Client: My target is a Knr4/Smi1-like domain-containing protein from Kineococcus radiotolerans, and my binder is a nanobody.

Target sequence: MNRYTTSKLPGGRVDAKRLTSALARLEHHLTTQAPQIARGLRPPIEVETLPANDYRPELPLPEEVRIWFAWHDGMTDDPAFRLPSGYSPLPWKYAVKLTDMLTEPNRPDGLAQPGPSMLTLMNVATSYLMVDCNVSPGTVTPVRHWNTHEMATWPGVFAPSLTETVELWNRLLVRGAYRWDADGDDWAADVPVHLTTYGLTQI

Starting nanobody: QVQLVESGGGLVQSGDSLRLSCTASGRTSGIFFMGWYRQAPGKRRELVADIIREGITKYADSVKGRFTISRDNTKDTVYLQMNSLKPEDTAVYYCNAEIVGLFKEYWGKGTQVTVSS

Predicted complex (target, then binder):
Amino acid sequence: MNRYTTSKLPGGRVDAKRLTSALARLEHHLTTQAPQIARGLRPPIEVETLPANDYRPELPLPEEVRIWFAWHDGMTDDPAFRLPSGYSPLPWKYAVKLTDMLTEPNRPDGLAQPGPSMLTLMNVATSYLMVDCNVSPGTVTPVRHWNTHEMATWPGVFAPSLTETVELWNRLLVRGAYRWDADGDDWAADVPVHLTTYGLTQI
Amino acid sequence: QVQLVESGGGLVQSGDSLRLSCTASGRTSGIFFMGWYRQAPGKRRELVADIIREGITKYADSVKGRFTISRDNTKDTVYLQMNSLKPEDTAVYYCNAEIVGLFKEYWGKGTQVTVSS
């Protein structure tokens, strides 16, 4: 159990059907509101069949991470193809490469770094959503926010799990708080910035 | 399309410094990673240094403390400052740029660095 998270954690057990259903619902919302964004989702991959060269080669990937990439291997184009939350999911290749760079020990730039168990899944500008992969088998993965310009102020928990992250996005879409603005060719949000950027633990 | 043009290579003596430059042109929006790789004769191409738009860097262990990568996003240019050069640094140095969502990697033609003892 990862005790490094806020008082709203630890998370529960993985419910694979719950996460898979939430991802399918998210994709349905993307397809109906912004089909060009939905077409930016890359084909799925089975990450367990790939070399674990730069990411925790001694440990199996958390189940929520496997389900995430089995859904889609990120998105194709960075600023034009993003989820309603504003984040662009990274293909596995670049999720690993960016994580390796962000967590490099003894970096000459002196910037504080995320913990060694983090895996970056998506980003927008200098903000990153990461999952904490130091979890027991069958345990959900806490989602954390990291920002290279604000790292000293708040590297906090975004949500207790990837499942709850996707379910939050779906609830915001259903309520019309996230919506596609066809005139602006972009997602619009009618929610506090802390919810979209810093997640559930900042409400 | 993105084109990468390197400059700054040459022949130097052990202990000398060189600065490599690489400028990207064309459709450079979306370039997230820029970096330097090198290839010595008979060897595989290896990472020397990598940098993202925000300035986060990674270096090969063999060059840490001697080489510094930097990036000027307003000029789409990446630099490699190479100090305390050694004969084992002799290689062709290639500039690399990557656009994440398109799996597009772009490579320069390379610039020769030769360090005599």

Where is the site?

Consultant: It centers on a helical stretch of the target from Lys93 to Leu102, with neighboring loops and strands. All structures here are computed, and every binding outcome is a prediction from a modeled interface, not a measurement. Numbering runs sequentially along each chain, without an antibody scheme.

Client: What is the expected outcome of Phe33Leu in CDR1?

Consultant: Probably diminished binding. The binder's Phe33 rests against target Tyr94, Lys97, Leu98 and Met101. Leucine yields no reliable pose, and may be too small to cover that patch.

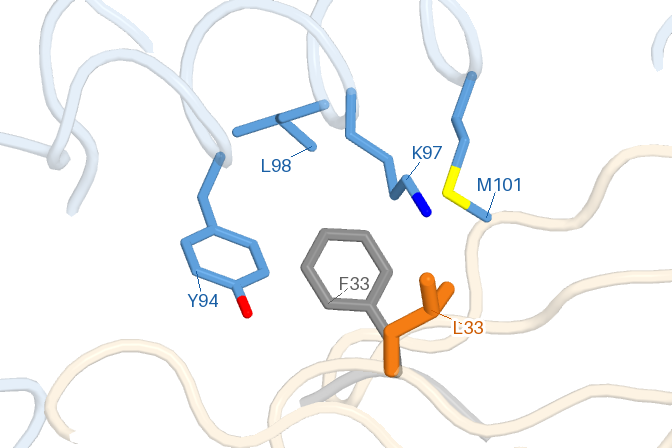
Phe33Leu beside target Tyr94, Lys97, Leu98 and Met101, with the old side chain gray, the new one orange and target residues blue. Each close-up shows one of several predicted models, with close polar atoms joined by dashes; a bond that most other predictions lack is treated as absent in the text.

Client: Briefly, Ile56Ser in CDR2 and binding?

Consultant: It is predicted to impair it. The binder's Ile56 nestles against target Leu102, Arg107 and Thr148. The serine variant cannot be placed confidently; a small polar group presumably gives up that nonpolar contact.

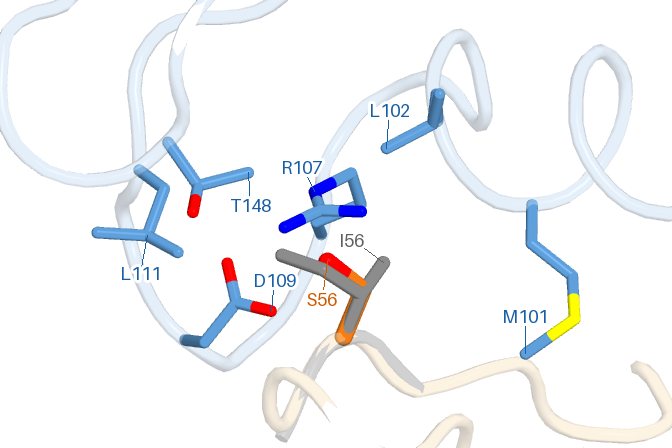
Ile56Ser, overlaid on the earlier pose, near target Leu102, Arg107 and Thr148.

Client: Would Ile56Lys leave binding unaffected?

Consultant: No, predicted binding drops, again without a dependable pose. Lysine has length, but would bring a positive charge near target Leu102 and Arg107, probably unwelcome beside either.

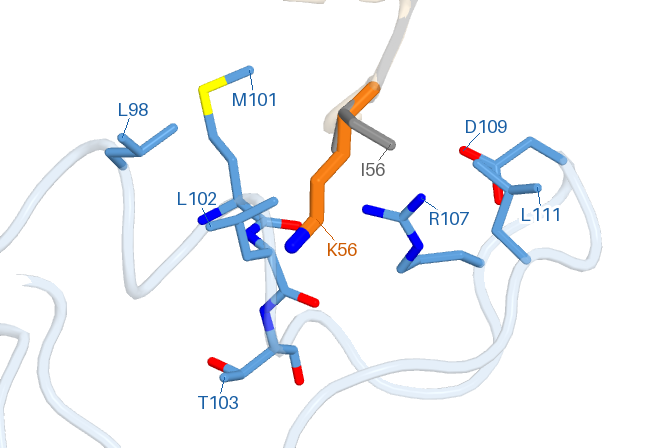
Ile56Lys, overlaid on the earlier pose, near target Met101, Leu102 and Arg107.

Client: Is the nanobody a worse binder after Glu105Ile in CDR3?

Consultant: Yes, it is expected to bind worse. The binder's Glu105 forms a salt bridge with target Lys93. Isoleucine cannot pair with that charge, which may explain why no convincing pose emerges.

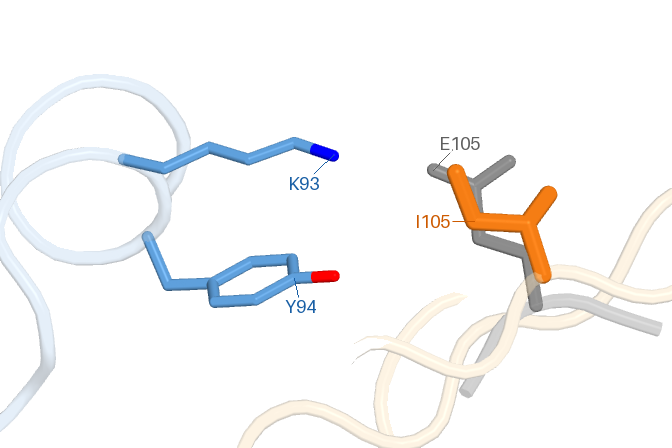
Glu105Ile beside target Lys93 and Tyr94.

Client: Is the Lys104Glu variant, also in CDR3, worse than the running best?

Consultant: No, it is predicted to be better, and becomes the running best. The binder's Lys104 only grazes target Tyr94, and the glutamate makes no lasting contact, so contacts don't explain the gain. A negative charge might suit the approach to target Lys93 and Lys97, but that is conjecture.

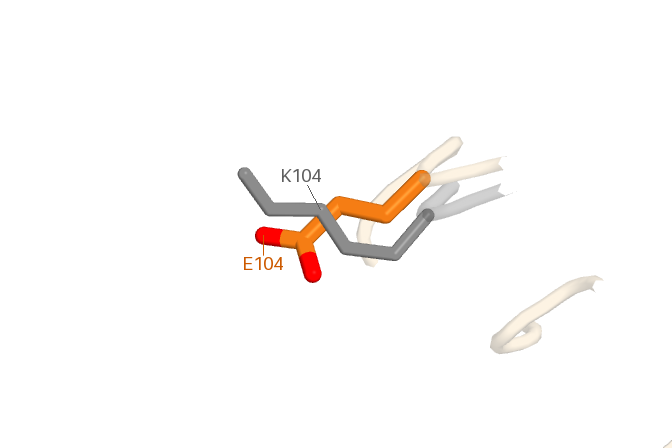
Lys104Glu, with no target residue close enough to draw.

Client: True or false: Gly101Asn in CDR3 would cost some binding.

Consultant: True, and the predicted loss is large. The binder's Gly101 hydrogen-bonds through its backbone to target Arg42, while the asparagine variant has no trustworthy pose. The loop may need glycine's flexibility or small size.

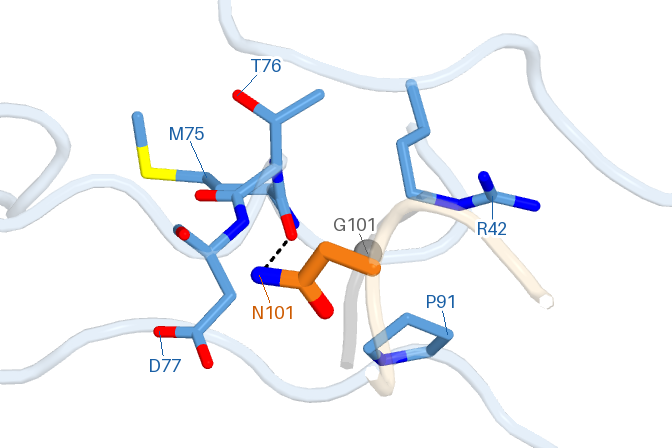
Gly101Asn near target Arg42, Thr76 and Asp77.

Client: What should I expect from Glu54Asp in CDR2, together with Gly101Asn and Leu102Asp in CDR3?

Consultant: Probably diminished binding. The binder's Glu54 lies against target Ala125 and Thr126. Asp54 keeps Thr126, hydrogen-bonds to Tyr128 and Thr148, and makes a backbone hydrogen bond with His149. Binder Ile56 also gains target Leu111, and binder Thr57 a backbone bond with target Asp109.

In CDR3, Asn101 trades the Arg42 bond for contact with target Thr76, Asp77 and Asp78. Binder Leu102 brushes that acidic loop, whereas Asp102 has no stable contact. Added contacts evidently don't guarantee improvement, though no single change can be blamed.

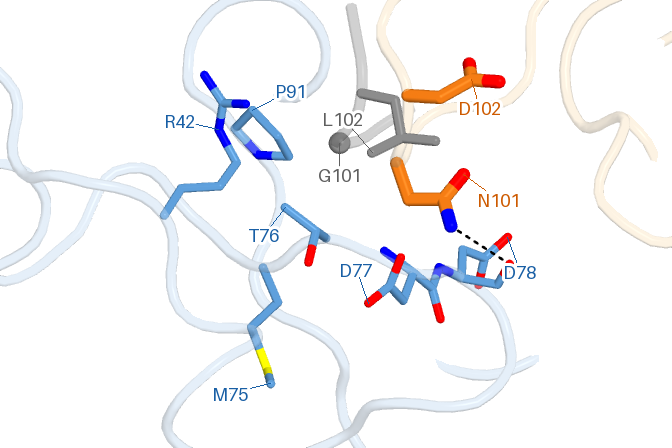
Gly101Asn and Leu102Asp near target Arg42, Thr76, Asp77 and Asp78.

Client: And Gly101Asp, in brief?

Consultant: It severely impairs predicted binding, leaving no reliable pose in place of the glycine's bond to target Arg42. Aspartate could be repelled by target Asp77, but neutral asparagine also fares badly, suggesting that losing glycine is the shared problem.

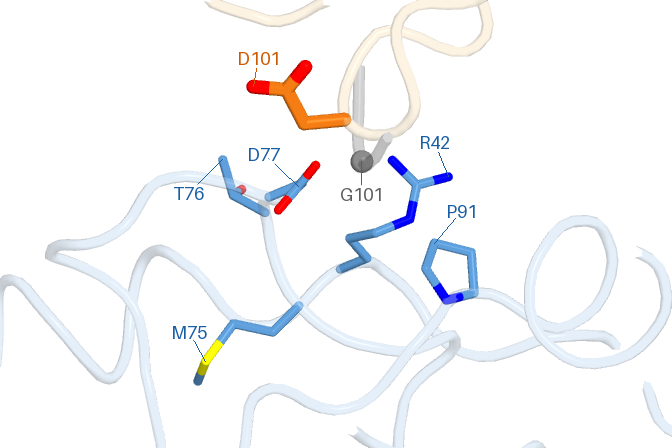
Gly101Asp near target Arg42, Thr76 and Asp77.

Client: Is it true that Ile51Leu in CDR2 would leave binding unaffected?

Consultant: No, computed binding falls sharply, and the pose becomes uncertain. The binder's Ile51 hardly reaches target Met101, so contacts don't account for this. Its branched shape may support the CDR2 loop.

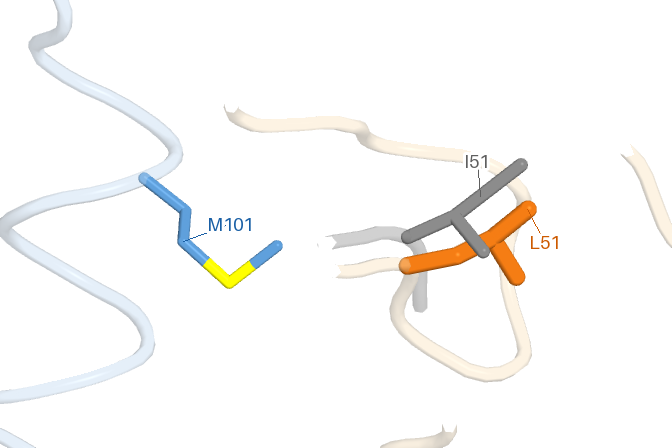
Ile51Leu near target Met101.

Client: Is it a worse binder after Val100Leu in CDR3?

Consultant: Yes, much worse in the prediction. The binder's Val100 sits against target Pro91 and Tyr94. Leucine gives no credible pose, perhaps because its longer side chain crowds that spot.

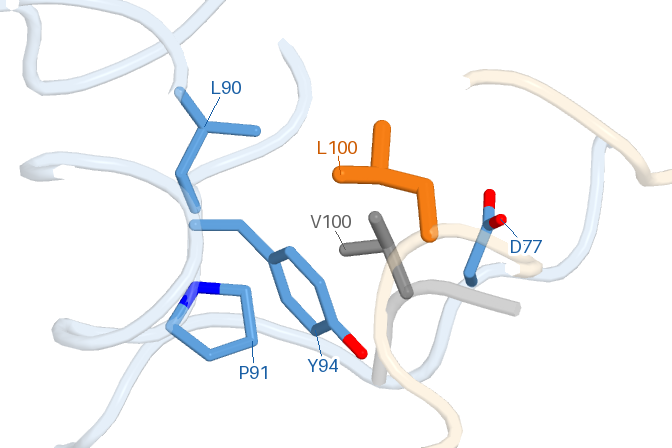
Val100Leu near target Leu90, Pro91 and Tyr94.

Client: Is the Lys58Glu variant, in CDR2, worse than the running best?

Consultant: Yes, it is predicted to be far worse. The binder's Lys58 forms salt bridges with target Asp100 and Glu104 and leans on Met101. Glutamate has no dependable pose and would likely turn both attractions into repulsion.

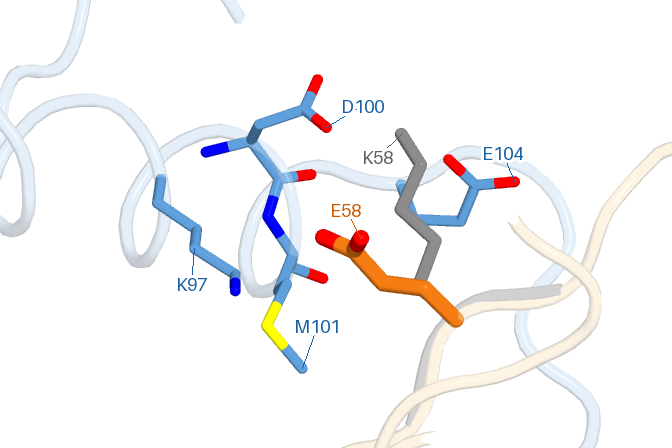
Lys58Glu, overlaid on the earlier pose, near target Asp100, Met101 and Glu104.

Client: True or false: Glu105Ile would cost binding now that the nanobody carries Lys104Glu.

Consultant: True, a great deal of predicted binding is lost, and no pose is convincing. The binder's neighboring glutamate apparently cannot substitute for Glu105's salt bridge to target Lys93.

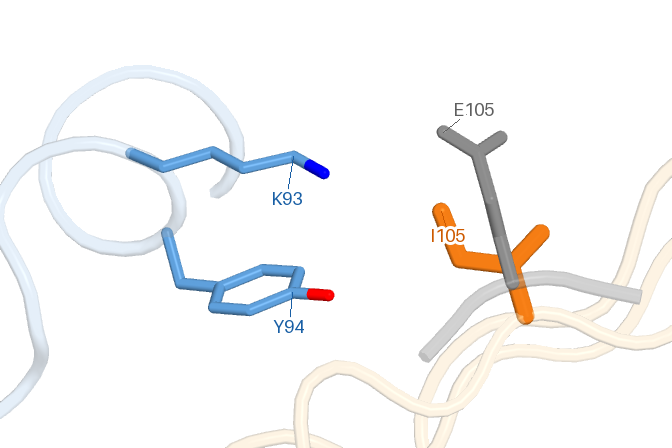
Glu105Ile in the Lys104Glu background, beside target Lys93 and Tyr94.

Client: What is the expected outcome of Ile56Tyr?

Consultant: Probably unchanged binding, so the running best keeps isoleucine. Here binder Ile56 contacts target Met101, Leu102 and Thr148. Tyrosine gives up Met101, adds Arg107 and Leu111, and hydrogen-bonds to the target's Ala112 backbone.

Elsewhere, binder Glu54 gains target Tyr128 and Thr148 but loses Ala125, and binder Thr57 gains a backbone bond with target Arg107. Binder Lys58 and Val100 slip off target Met101 and Pro91, respectively. Gains and losses seem to cancel.

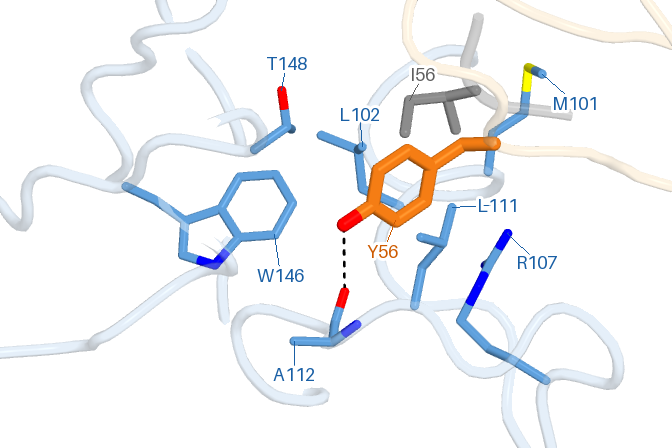
Ile56Tyr among target Leu102, Arg107, Leu111, Ala112 and Thr148.

Client: Briefly, Gly30Arg in CDR1 with Glu54Asp and Val100Pro?

Consultant: Together they improve predicted binding, and all are carried forward. The binder's Gly30 has no consistent contact, whereas Arg30 forms a salt bridge with target Asp78 and bonds to the Asp77 backbone, suiting that acidic loop. Binder Asp54 leaves target Ala125, keeps Thr126, and hydrogen-bonds to Tyr128 and Thr148. Binder Pro100 retains target Tyr94 but not Pro91, and may stiffen CDR3.

Binder Phe33, Ile56 and Leu102 gain contact with target Leu98, Leu111 and Asp78, respectively, while binder Gly101 loses its Arg42 bond. No one change can take the credit, especially as Asp54 also appears in a poorer variant.

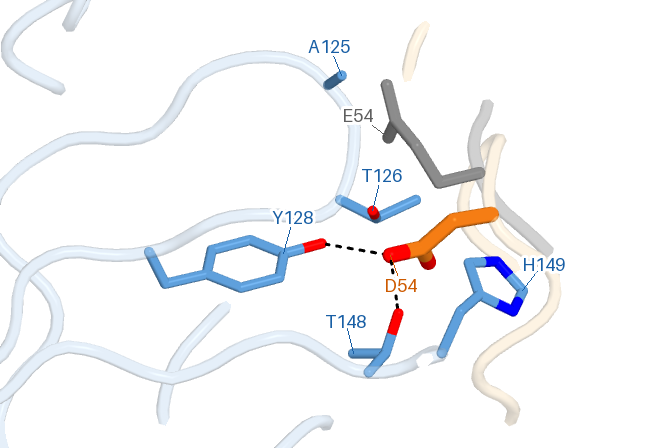
Glu54Asp near target Thr126, Tyr128 and Thr148.

Client: Would Phe103Val in CDR3 leave binding unaffected?

Consultant: No, predicted binding rises, and the change is kept. The binder's Phe103 lies against target Arg42, Pro91, Lys93 and Tyr94. Valine retains all but Lys93, and binder Leu102 loses touch with target Asp77. Lost contacts don't explain a gain, though the smaller side chain may fit more comfortably.

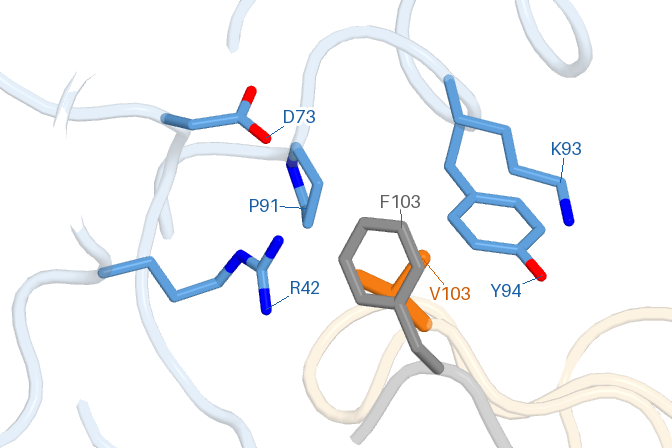
Phe103Val among target Arg42, Pro91, Lys93 and Tyr94.

Client: Which design is best overall?

Consultant: The one combining Gly30Arg, Glu54Asp, Val100Pro, Phe103Val and Lys104Glu. It is predicted to bind far better than the starting nanobody, with moderate confidence in its interface.

Final sequence: QVQLVESGGGLVQSGDSLRLSCTASGRTSRIFFMGWYRQAPGKRRELVADIIRDGITKYADSVKGRFTISRDNTKDTVYLQMNSLKPEDTAVYYCNAEIPGLVEEYWGKGTQVTVSS

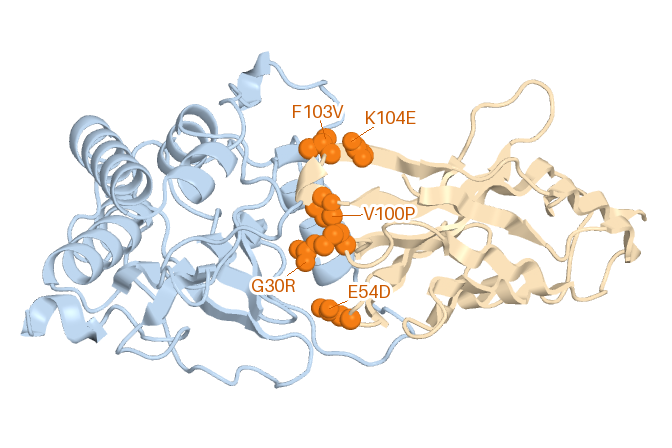
The final complex, with the target pale blue, the binder pale orange and side chains that differ from the start as orange spheres.

Client: So what does this target want from a binder?

Consultant: The predictions favor nonpolar cover for its helix, ringed by matching charges. On the binder, that means aromatic Phe33, flanked by Phe32 and Ile52, over the Tyr94 to Met101 face. Position 56 favors a bulky uncharged residue, isoleucine or tyrosine, against target Leu102 and Thr148. Compact side chains suit binder positions 100 and 103 beside target Tyr94.

For charges, binder Lys58 meets target Asp100 and Glu104, binder Glu105 meets target Lys93, and binder Asp50 and Glu98, both untested, meet target Lys97. Glutamate is favored over lysine at binder position 104. Binder Asp54 and Arg30 are supported only in combination with Pro100. In the final model, binder Arg30 rests on target Ala80 while binder Arg27 pairs with Asp78, so the exact pairing at that acidic loop is uncertain.

The predictions argue against reversing the binder's charge at 58, removing it at 105, putting serine or lysine at 56, or replacing Gly101 with asparagine or aspartate. They also disfavor leucine at 33, 51 and 100, however conservative those changes look.